Fitting a nanobody to succinate dehydrogenase

A loop valine of succinate dehydrogenase from Paracoccaceae offers the starting nanobody both a nonpolar side chain to rest against and a backbone to hydrogen-bond with. Nearby lies a helical surface rich in small residues.

Target: MLRVGIMIGFVALAGCGGGAVQQSAEDVARAAAKTVVNTAVQSQFPALNASMVTDCIIDNASLDEVLLISKDAVTASPTAQTIAMVSDIANRPGTIQCFADKGTALLAK

Starting nanobody: QVQLVESGGALVQPGGSLRLSCAASGFTSSIYVARWYRQAPGKEREWVAGMDSVGGITSYEDSVKGRFTISRDDARNTVYLQMNSLKPEDTAVYYCNVIFLRDYWGQGTQVTVSS

Backbone model:
């Protein structure tokens, strides 16, 4: 939360291009984190639609959690810390509701 | 819109060097994650090297450390893999992977290390 406020301030001082750079960095981090979570979901829950599970998890993660998860995208495998974070986020009420909203679509590969 | 095209794969003798290129089109950004993967005949695809979105952190699979270097040239919108001291076990199709707004893959380039 506070990081967004700090980054917005810095971007504004850096001029017009600063805002676009901040948005691109967060968008890239979110995409990288989705790749990492997809890998974790595919290995742990091979019967599920990994992209749908991942979307629910990332949509219910904080920016700080997305940034931490995204660091694992440099390698092929998520760290144990990231697997624990993903498990924690998956058990949040919002994530569970997201799974429930998808219903049997989560079983489609 | 985004396309990745690998090039530079060749037949080379053991101990030789190659530089693979991954030319990106359809986006211009200095913020993206880059990775190289390879797949040898009869084997699963494996990660080889990665570079984080700020360009400062690189990581390598143990068997290529000290021999391979991932880099990029943002003016050319291209990611590289410099491969030195090549061994027969490096024979594989090499794939470029870029994560920008989603992940993208090239079609691969064949590297063959043989006498």
């Amino acid at each position: 939360m506070l990081r967004v406020g700090i980054m917005i301030g810095f971007v504004a001082l850096a001029g017009c291009g600063g805002g676009a750079v901040q948005q691109s960095a967060e968008d890239v981090a979110r995409a990288a984190a989705k790749t990492v979570v997809n890998t974790a979901v595919q290995s742990q829950f091979p019967a599920l639609n990994a992209s749908m599970v991942t979307d629910c998890i990332i949509d219910n993660a904080s920016l700080d959690e997305v940034l931490l998860i995204s660091k694992d995208a440099v390698t092929a495998s998520p760290t144990a810390q990231t697997i624990a974070m993903v498990s924690d986020i998956a058990n949040r009420p919002g994530t569970i509701q997201c799974f429930a909203d998808k219903g049997t679509a989560l079983l489609a590969k | 819109q985004v396309q990745l095209v690998e090039s530079g794969g060749a037949l080379v003798q053991p101990g030789g060097s190659l530089r693979l290129s991954c030319a990106a089109s359809g986006f211009t950004s200095s913020i993206y994650v880059a990775r190289w993967y390879r797949q040898a005949p009869g084997k699963e695809r494996e990660w080889v090297a990665g570079m984080d979105s700020v360009g400062g952190i690189t990581s390598y699979e143990d068997s290529v450390k000290g021999r391979f270097t991932i880099s990029r040239d943002d003016a050319r919108n291209t990611v590289y893999l410099q491969m030195n001291s090549l061994k027969p076990e490096d024979t594989a199709v090499y794939y470029c992977n870029v994560i920008f707004l989603r992940d993208y893959w090239g079609q691969g380039t064949q590297v063959t290390v043989s006498s």

All structures here are computer models, and the binding effects are predicted from them, not measured. Numbering is sequential along each chain, with no antibody scheme, and residues belong to the binder unless marked as the target's.

That valine is target Val74. Framework Trp47 hydrogen-bonds to its backbone and covers target Val74, Thr75 and Ala76. In CDR1, Arg35 bonds to the backbone of target Ala73, Val33 rests on that alanine, and Ile31 meets target Ala25 and Val28. CDR3 follows the helix: Ile99 lies on target Ala31, Ala32 and Thr35, Phe100 on target Val28, and Leu101 on target Asp27. Each trial edits the template, the best design so far.

1. Q: What do p.Phe100Tyr and p.Asp103Glu do in CDR3? A: Predicted affinity is higher, and both edits enter the template. Tyr100 keeps an aromatic ring on target Val28, while the longer Glu103 just reaches target Thr35, where aspartate had no lasting contact. Arg35 also gains packing against target Val74. Neither edit can be credited alone.

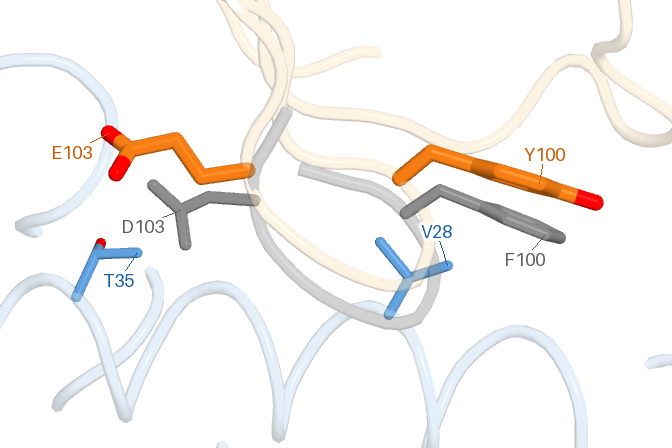
The edits p.Phe100Tyr and p.Asp103Glu, with old side chains gray, new ones orange, and target Val28 and Thr35 blue. Here and below, any dashes link polar atoms that lie close in one sampled model; the description keeps to bonds found in a majority of the models.

2. Q: What follows from p.Gly50Ser in CDR2 with p.Tyr100Arg in CDR3? A: Computed binding goes down sharply. Gly50 grazes target Val74 and Tyr100 covers target Val28 in the template, but the variant cannot be placed reliably. Crowding at the loop or a charge against valine could be responsible.

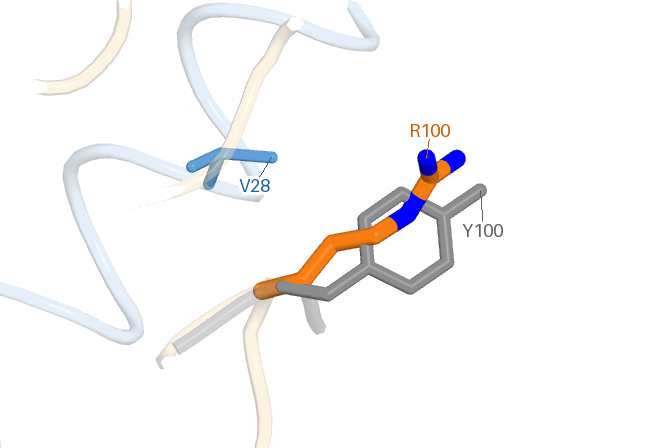
The edit p.Tyr100Arg beside target Val28, overlaid on the earlier pose.

3. Q: How do p.Arg35Tyr in CDR1 and p.Leu101Val in CDR3 fare? A: The variant is expected to be a much weaker binder, and its position is uncertain. Tyrosine may fail to reproduce arginine's hydrogen bond to target Ala73, and valine may fall short of leucine's contact with target Asp27.

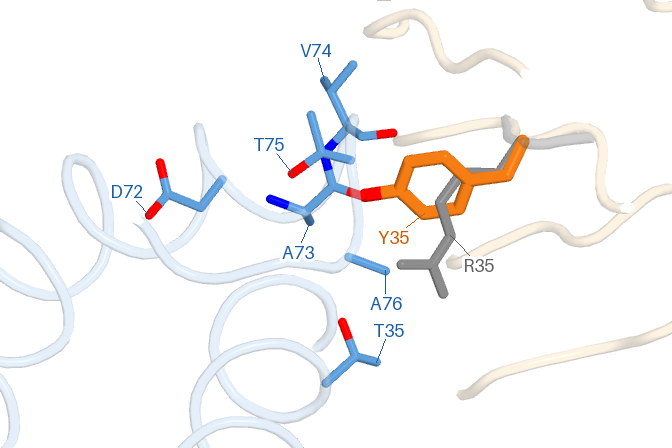
The edit p.Arg35Tyr on the earlier pose, near target Ala73, Val74 and Thr75.

4. Q: What about p.Tyr32Asp in CDR1 and p.Arg102His in CDR3? A: Predicted affinity is far lower, with no dependable model of the complex. The original residues only brush target Val28 and Ala31, respectively, so direct contacts do little to explain the loss.

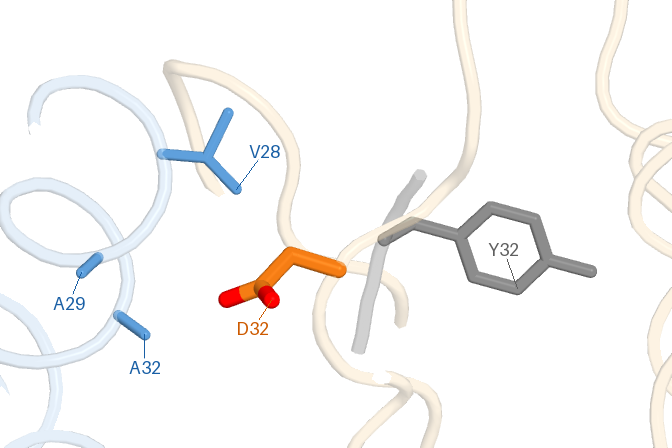
The edit p.Tyr32Asp with target Val28, Ala29 and Ala32.

5. Q: What does p.Ser53Thr do in CDR2? A: Computed binding is essentially unchanged, and the template keeps serine. Neither residue holds a contact with the target, so the added methyl group probably has nothing to engage.

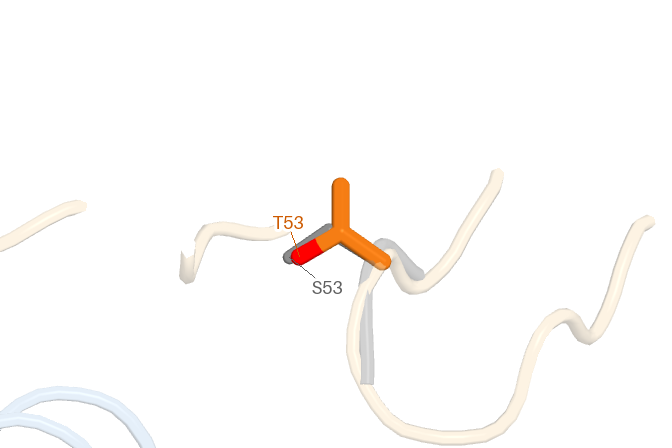
The edit p.Ser53Thr, with no target residue near enough to draw.

6. Q: How does p.Tyr100Met fare in CDR3? A: This edit alone is expected to reduce affinity greatly. The ring on target Val28 is removed, and no reliable binding arrangement emerges. Methionine is nonpolar but flexible, which suggests that shape matters here as well as hydrophobicity.

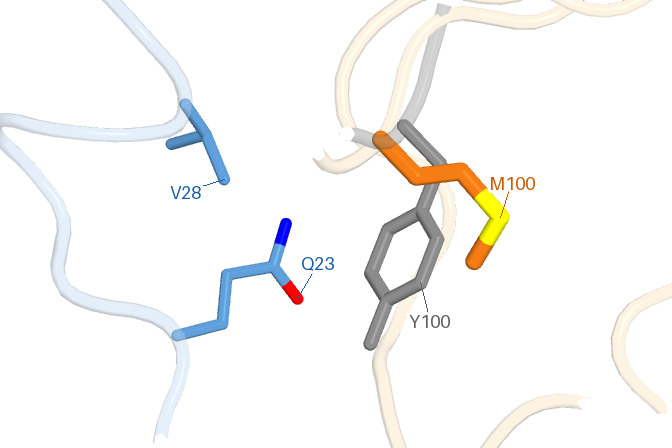
The edit p.Tyr100Met with target Gln23 and Val28.

7. Q: What happens with p.Leu101Phe and p.Glu103Arg in CDR3? A: Computed binding goes down steeply. Leu101 rests on target Asp27 and Glu103 skims target Thr35, whereas their replacements' contacts are uncertain. The bulkier ring, the reversed charge or both may disturb the fit along the helix.

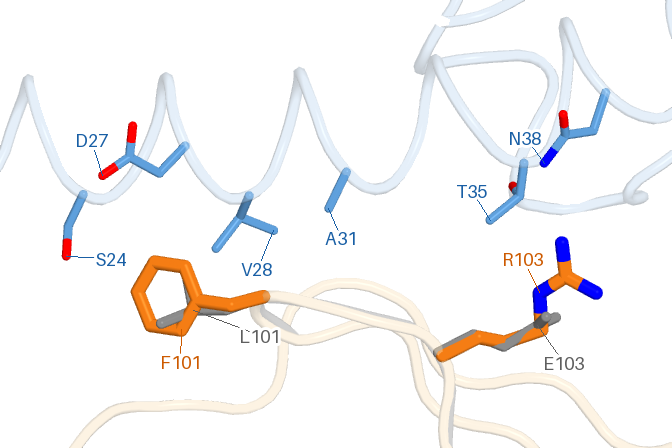
The edits p.Leu101Phe and p.Glu103Arg on the earlier pose, with target residues including Asp27 and Thr35.

8. Q: What comes of p.Tyr32Ser in CDR1 with p.Tyr100His in CDR3? A: A much weaker binder is expected, with no trustworthy placement. Both tyrosines border target Val28, Tyr32 only lightly. Smaller, more polar replacements may cover that valine poorly, even though histidine is aromatic.

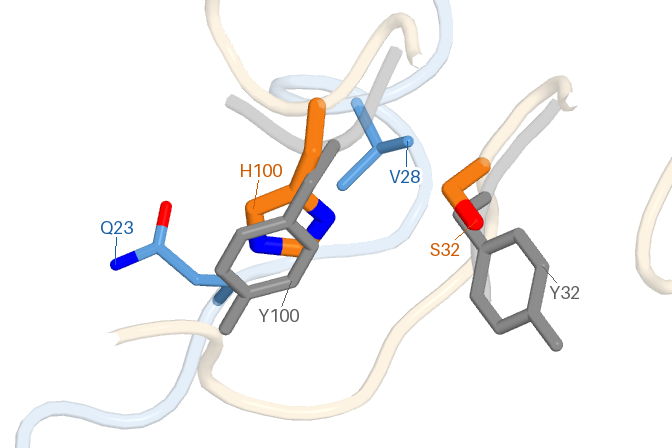
The edits p.Tyr32Ser and p.Tyr100His with target Gln23 and Val28.

9. Q: How do p.Ile57Val and p.Thr58Tyr fare in CDR2? A: Predicted affinity is about the same, and neither edit is kept. Val57 sits more firmly on target Val74 than isoleucine does, and Tyr58 adds a faint contact there. Arg35 loses its packing on that valine, so the changes may cancel.

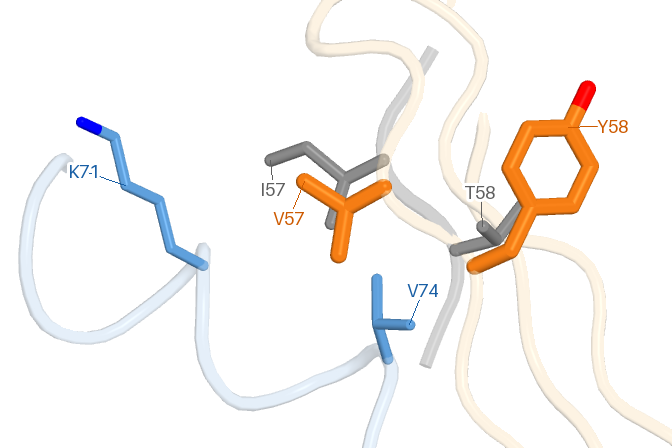
The edits p.Ile57Val and p.Thr58Tyr with target Lys71 and Val74.

10. Q: What do p.Gly50Gln and p.Met51Phe do in CDR2? A: They are expected to reduce affinity severely. Both original residues lightly touch target Val74, and the variant finds no convincing position. As in trial 2, there may be little room at position 50, though neither trial isolates it.

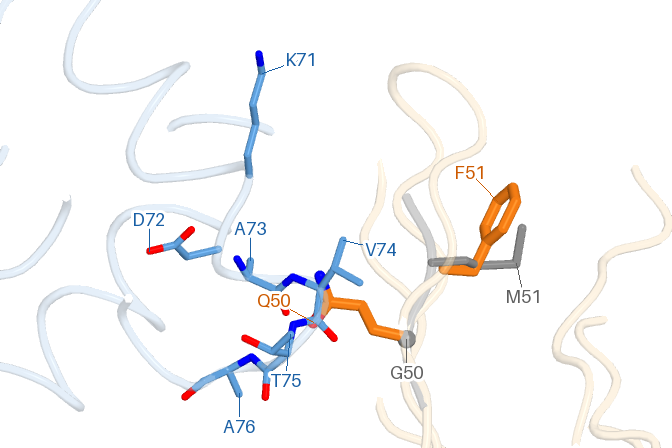
The edits p.Gly50Gln and p.Met51Phe on the earlier pose, beside target Lys71 through Ala76.

11. Q: What is the effect of p.Ile57Ser in CDR2? A: Predicted affinity is lower. Both residues make only glancing contact with target Val74, so the contacts leave the cause unclear. Since valine is tolerated in trial 9, nonpolar character may help here.

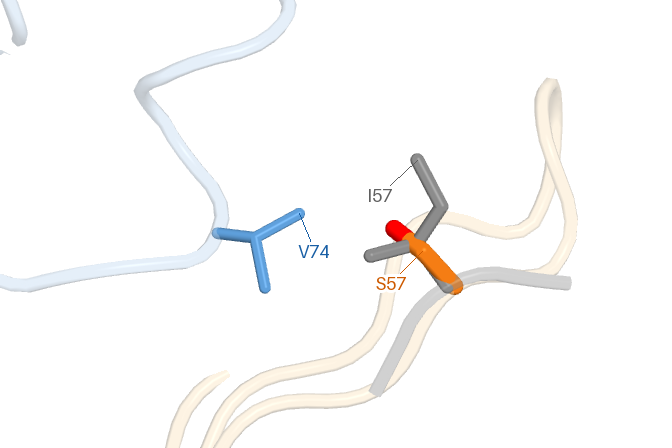
The edit p.Ile57Ser near target Val74, with the old binder overlaid on the new pose.

12. Q: What follows from p.Ile99Leu and p.Tyr100Asp in CDR3? A: Computed binding goes far down, leaving the new contacts uncertain. Leucine's different branching may fit target Ala31, Ala32 and Thr35 less well. Aspartate, a likely poor partner for target Val28, could also account for the loss.

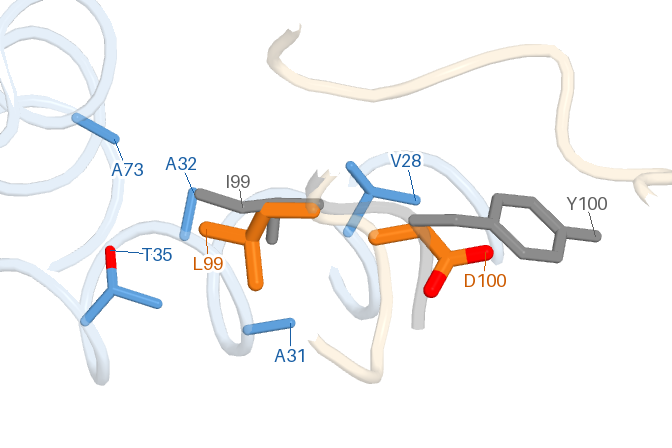
The edits p.Ile99Leu and p.Tyr100Asp on the earlier pose, near target Val28, Ala31, Ala32 and Thr35.

13. Q: What happens with p.Ile31Lys in CDR1 and p.Gly55Leu in CDR2? A: The pair is expected to enhance affinity and joins the template. Lys31 retains contact with target Ala25 but gives up target Val28. Leu55 lies against target Lys71, perhaps using its hydrocarbon stem, where glycine had no stable contact. Val54 also settles onto target Ala25 and Val28, and Ile57 onto target Val74. Broader CDR2 packing plausibly explains the gain, though either edit could promote it.

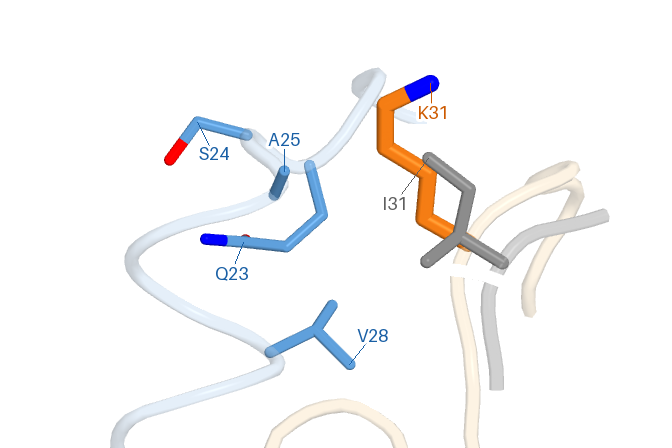
The edit p.Ile31Lys with target Gln23, Ser24, Ala25 and Val28.

14. Q: What about p.Arg35Lys in CDR1 and p.Leu55Val in CDR2? A: Computed binding holds roughly level, and the template stays. Lys35 preserves the backbone bond to target Ala73 and the contact with target Val74, adding packing on the alanine. Val55 still reaches target Lys71. Similar chemistry seems to do similar work.

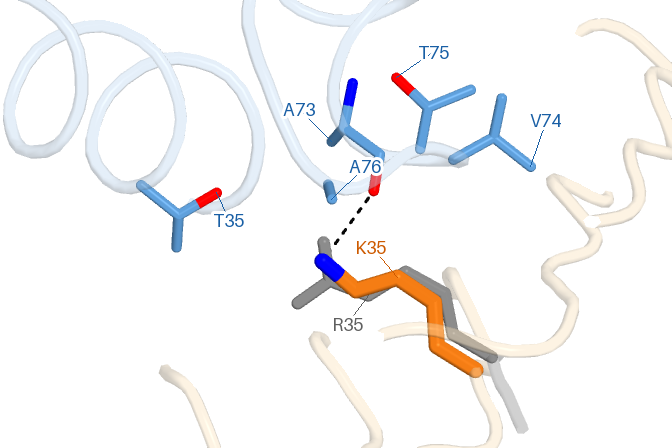
The edit p.Arg35Lys with target Thr35 and Ala73 through Ala76.

15. Q: What does p.Arg102Tyr do in CDR3? A: The variant is expected to be a stronger binder and becomes the template. Tyrosine, like arginine, only grazes target Ala31. Elsewhere, Ser59 replaces Trp47 as hydrogen-bond partner to the backbone of target Val74. The local contacts do not explain the gain, which may be indirect.

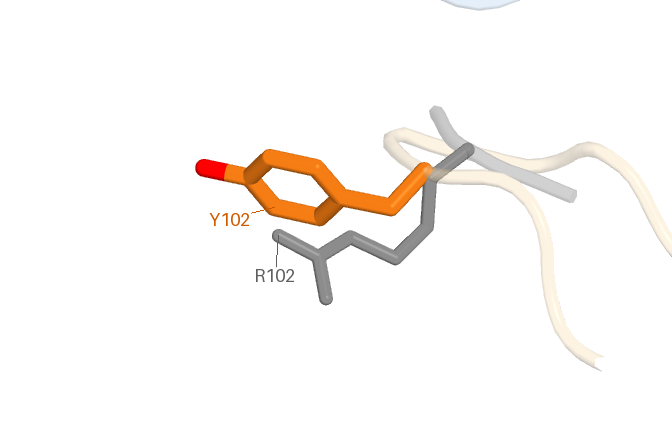
The edit p.Arg102Tyr, with no target residue within drawing range.

16. Q: How do p.Val54Ile in CDR2 and p.Tyr100Gly in CDR3 fare? A: Predicted affinity is much lower. Position 54 shifts from target Ala25 and Val28 to target Val28 and Ala29. Gly100 merely skims target Gln23, Val28 and Ala31, and Ser59 loses its hydrogen bond. New packing by Thr28 on target Ala20 and by Val33 on target Ala73 and Val74 apparently cannot compensate.

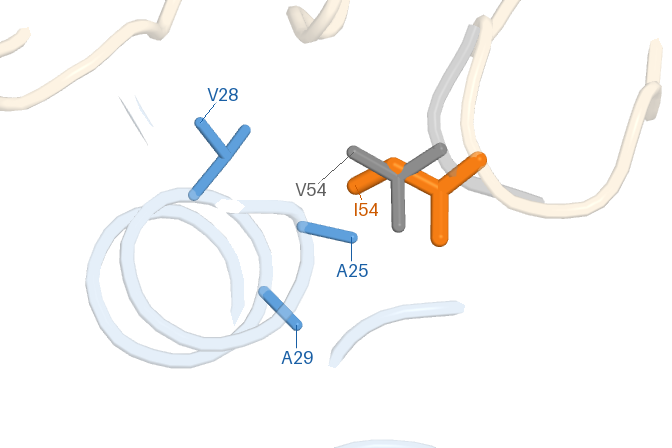
The edit p.Val54Ile with target Ala25, Val28 and Ala29.

17. Q: What comes of p.Tyr100Trp and p.Glu103Ile in CDR3? A: Computed binding goes down heavily, and the complex cannot be modelled with confidence. Tryptophan may be too large for tyrosine's place on target Val28, or isoleucine may be unsuitable where glutamate brushes target Thr35.

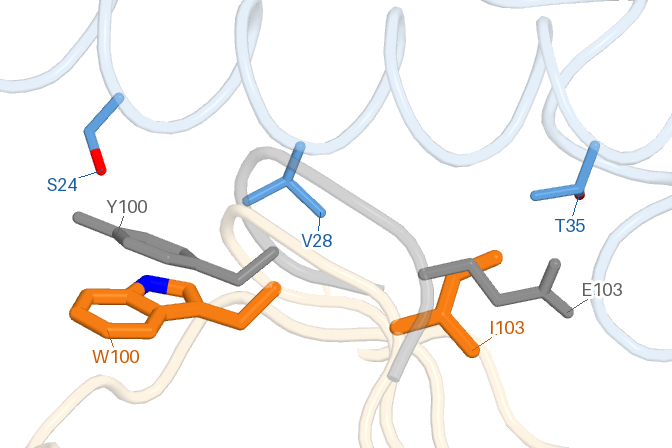
The edits p.Tyr100Trp and p.Glu103Ile with target Ser24, Val28 and Thr35.

18. Q: What does p.Tyr100Gly do by itself in CDR3? A: It is expected to reduce affinity greatly. Ring packing on target Val28 gives way to faint contacts with target Asp27, Val28 and Ala31. Val54 loses its packing on target Val28, and Ser59 its hydrogen bond. Although Val33 gains packing on target Ala73, Arg35 packs against target Val74 and Trp47 regains its bond, these seem not to replace the ring. This edit could suffice to explain trial 16.

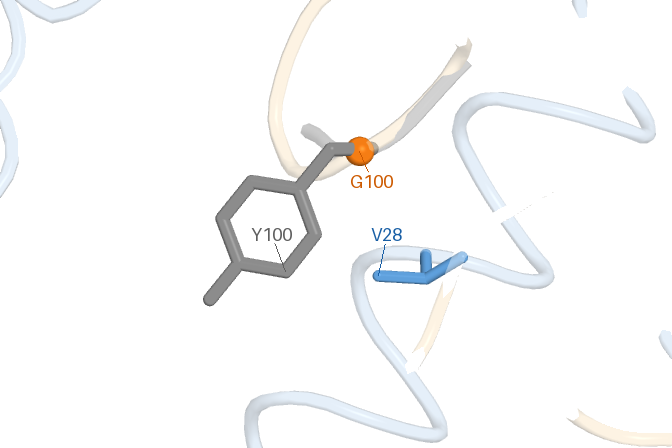
The edit p.Tyr100Gly at target Val28, with the old binder overlaid on the new pose.

The best design is the template from trial 15, carrying p.Ile31Lys, p.Gly55Leu, p.Phe100Tyr, p.Arg102Tyr and p.Asp103Glu. Its predicted affinity is far higher than that of the starting nanobody, and its interface is modelled with moderate confidence.

Final nanobody: QVQLVESGGALVQPGGSLRLSCAASGFTSSKYVARWYRQAPGKEREWVAGMDSVLGITSYEDSVKGRFTISRDDARNTVYLQMNSLKPEDTAVYYCNVIYLYEYWGQGTQVTVSS

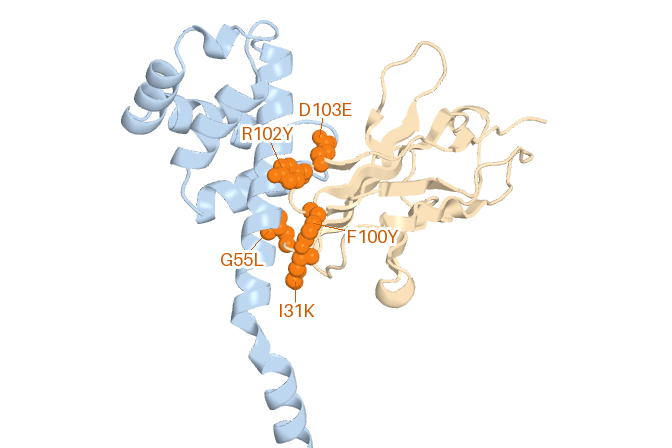
The final complex, with the target pale blue, the binder pale orange and side chains that differ from the start as orange spheres.

Along the target helix, the predictions favor close nonpolar packing: Ile99 on target Ala31, Ala32 and Thr35, Leu101 on target Asp27, and Val54 on target Ala25 and Val28. The clearest preference is at position 100, where tyrosine or phenylalanine lays a ring on target Val28. Tyrosine is also favored over arginine at position 102, for unclear reasons.

Around the target loop, they favor a long hydrogen-bond donor, arginine or lysine, at position 35 for the backbone of target Ala73. Trp47 covers the loop, Ser59 bonds to the backbone of target Val74, and aliphatic residues at positions 55 and 57 cover target Lys71 and Val74.

They argue against methionine or glycine at position 100 and serine at position 57. The other replacements tried for Tyr100, enlarging Gly50, replacing Tyr32 with a small polar residue and putting tyrosine at position 35 also look risky, although that evidence comes only from paired edits.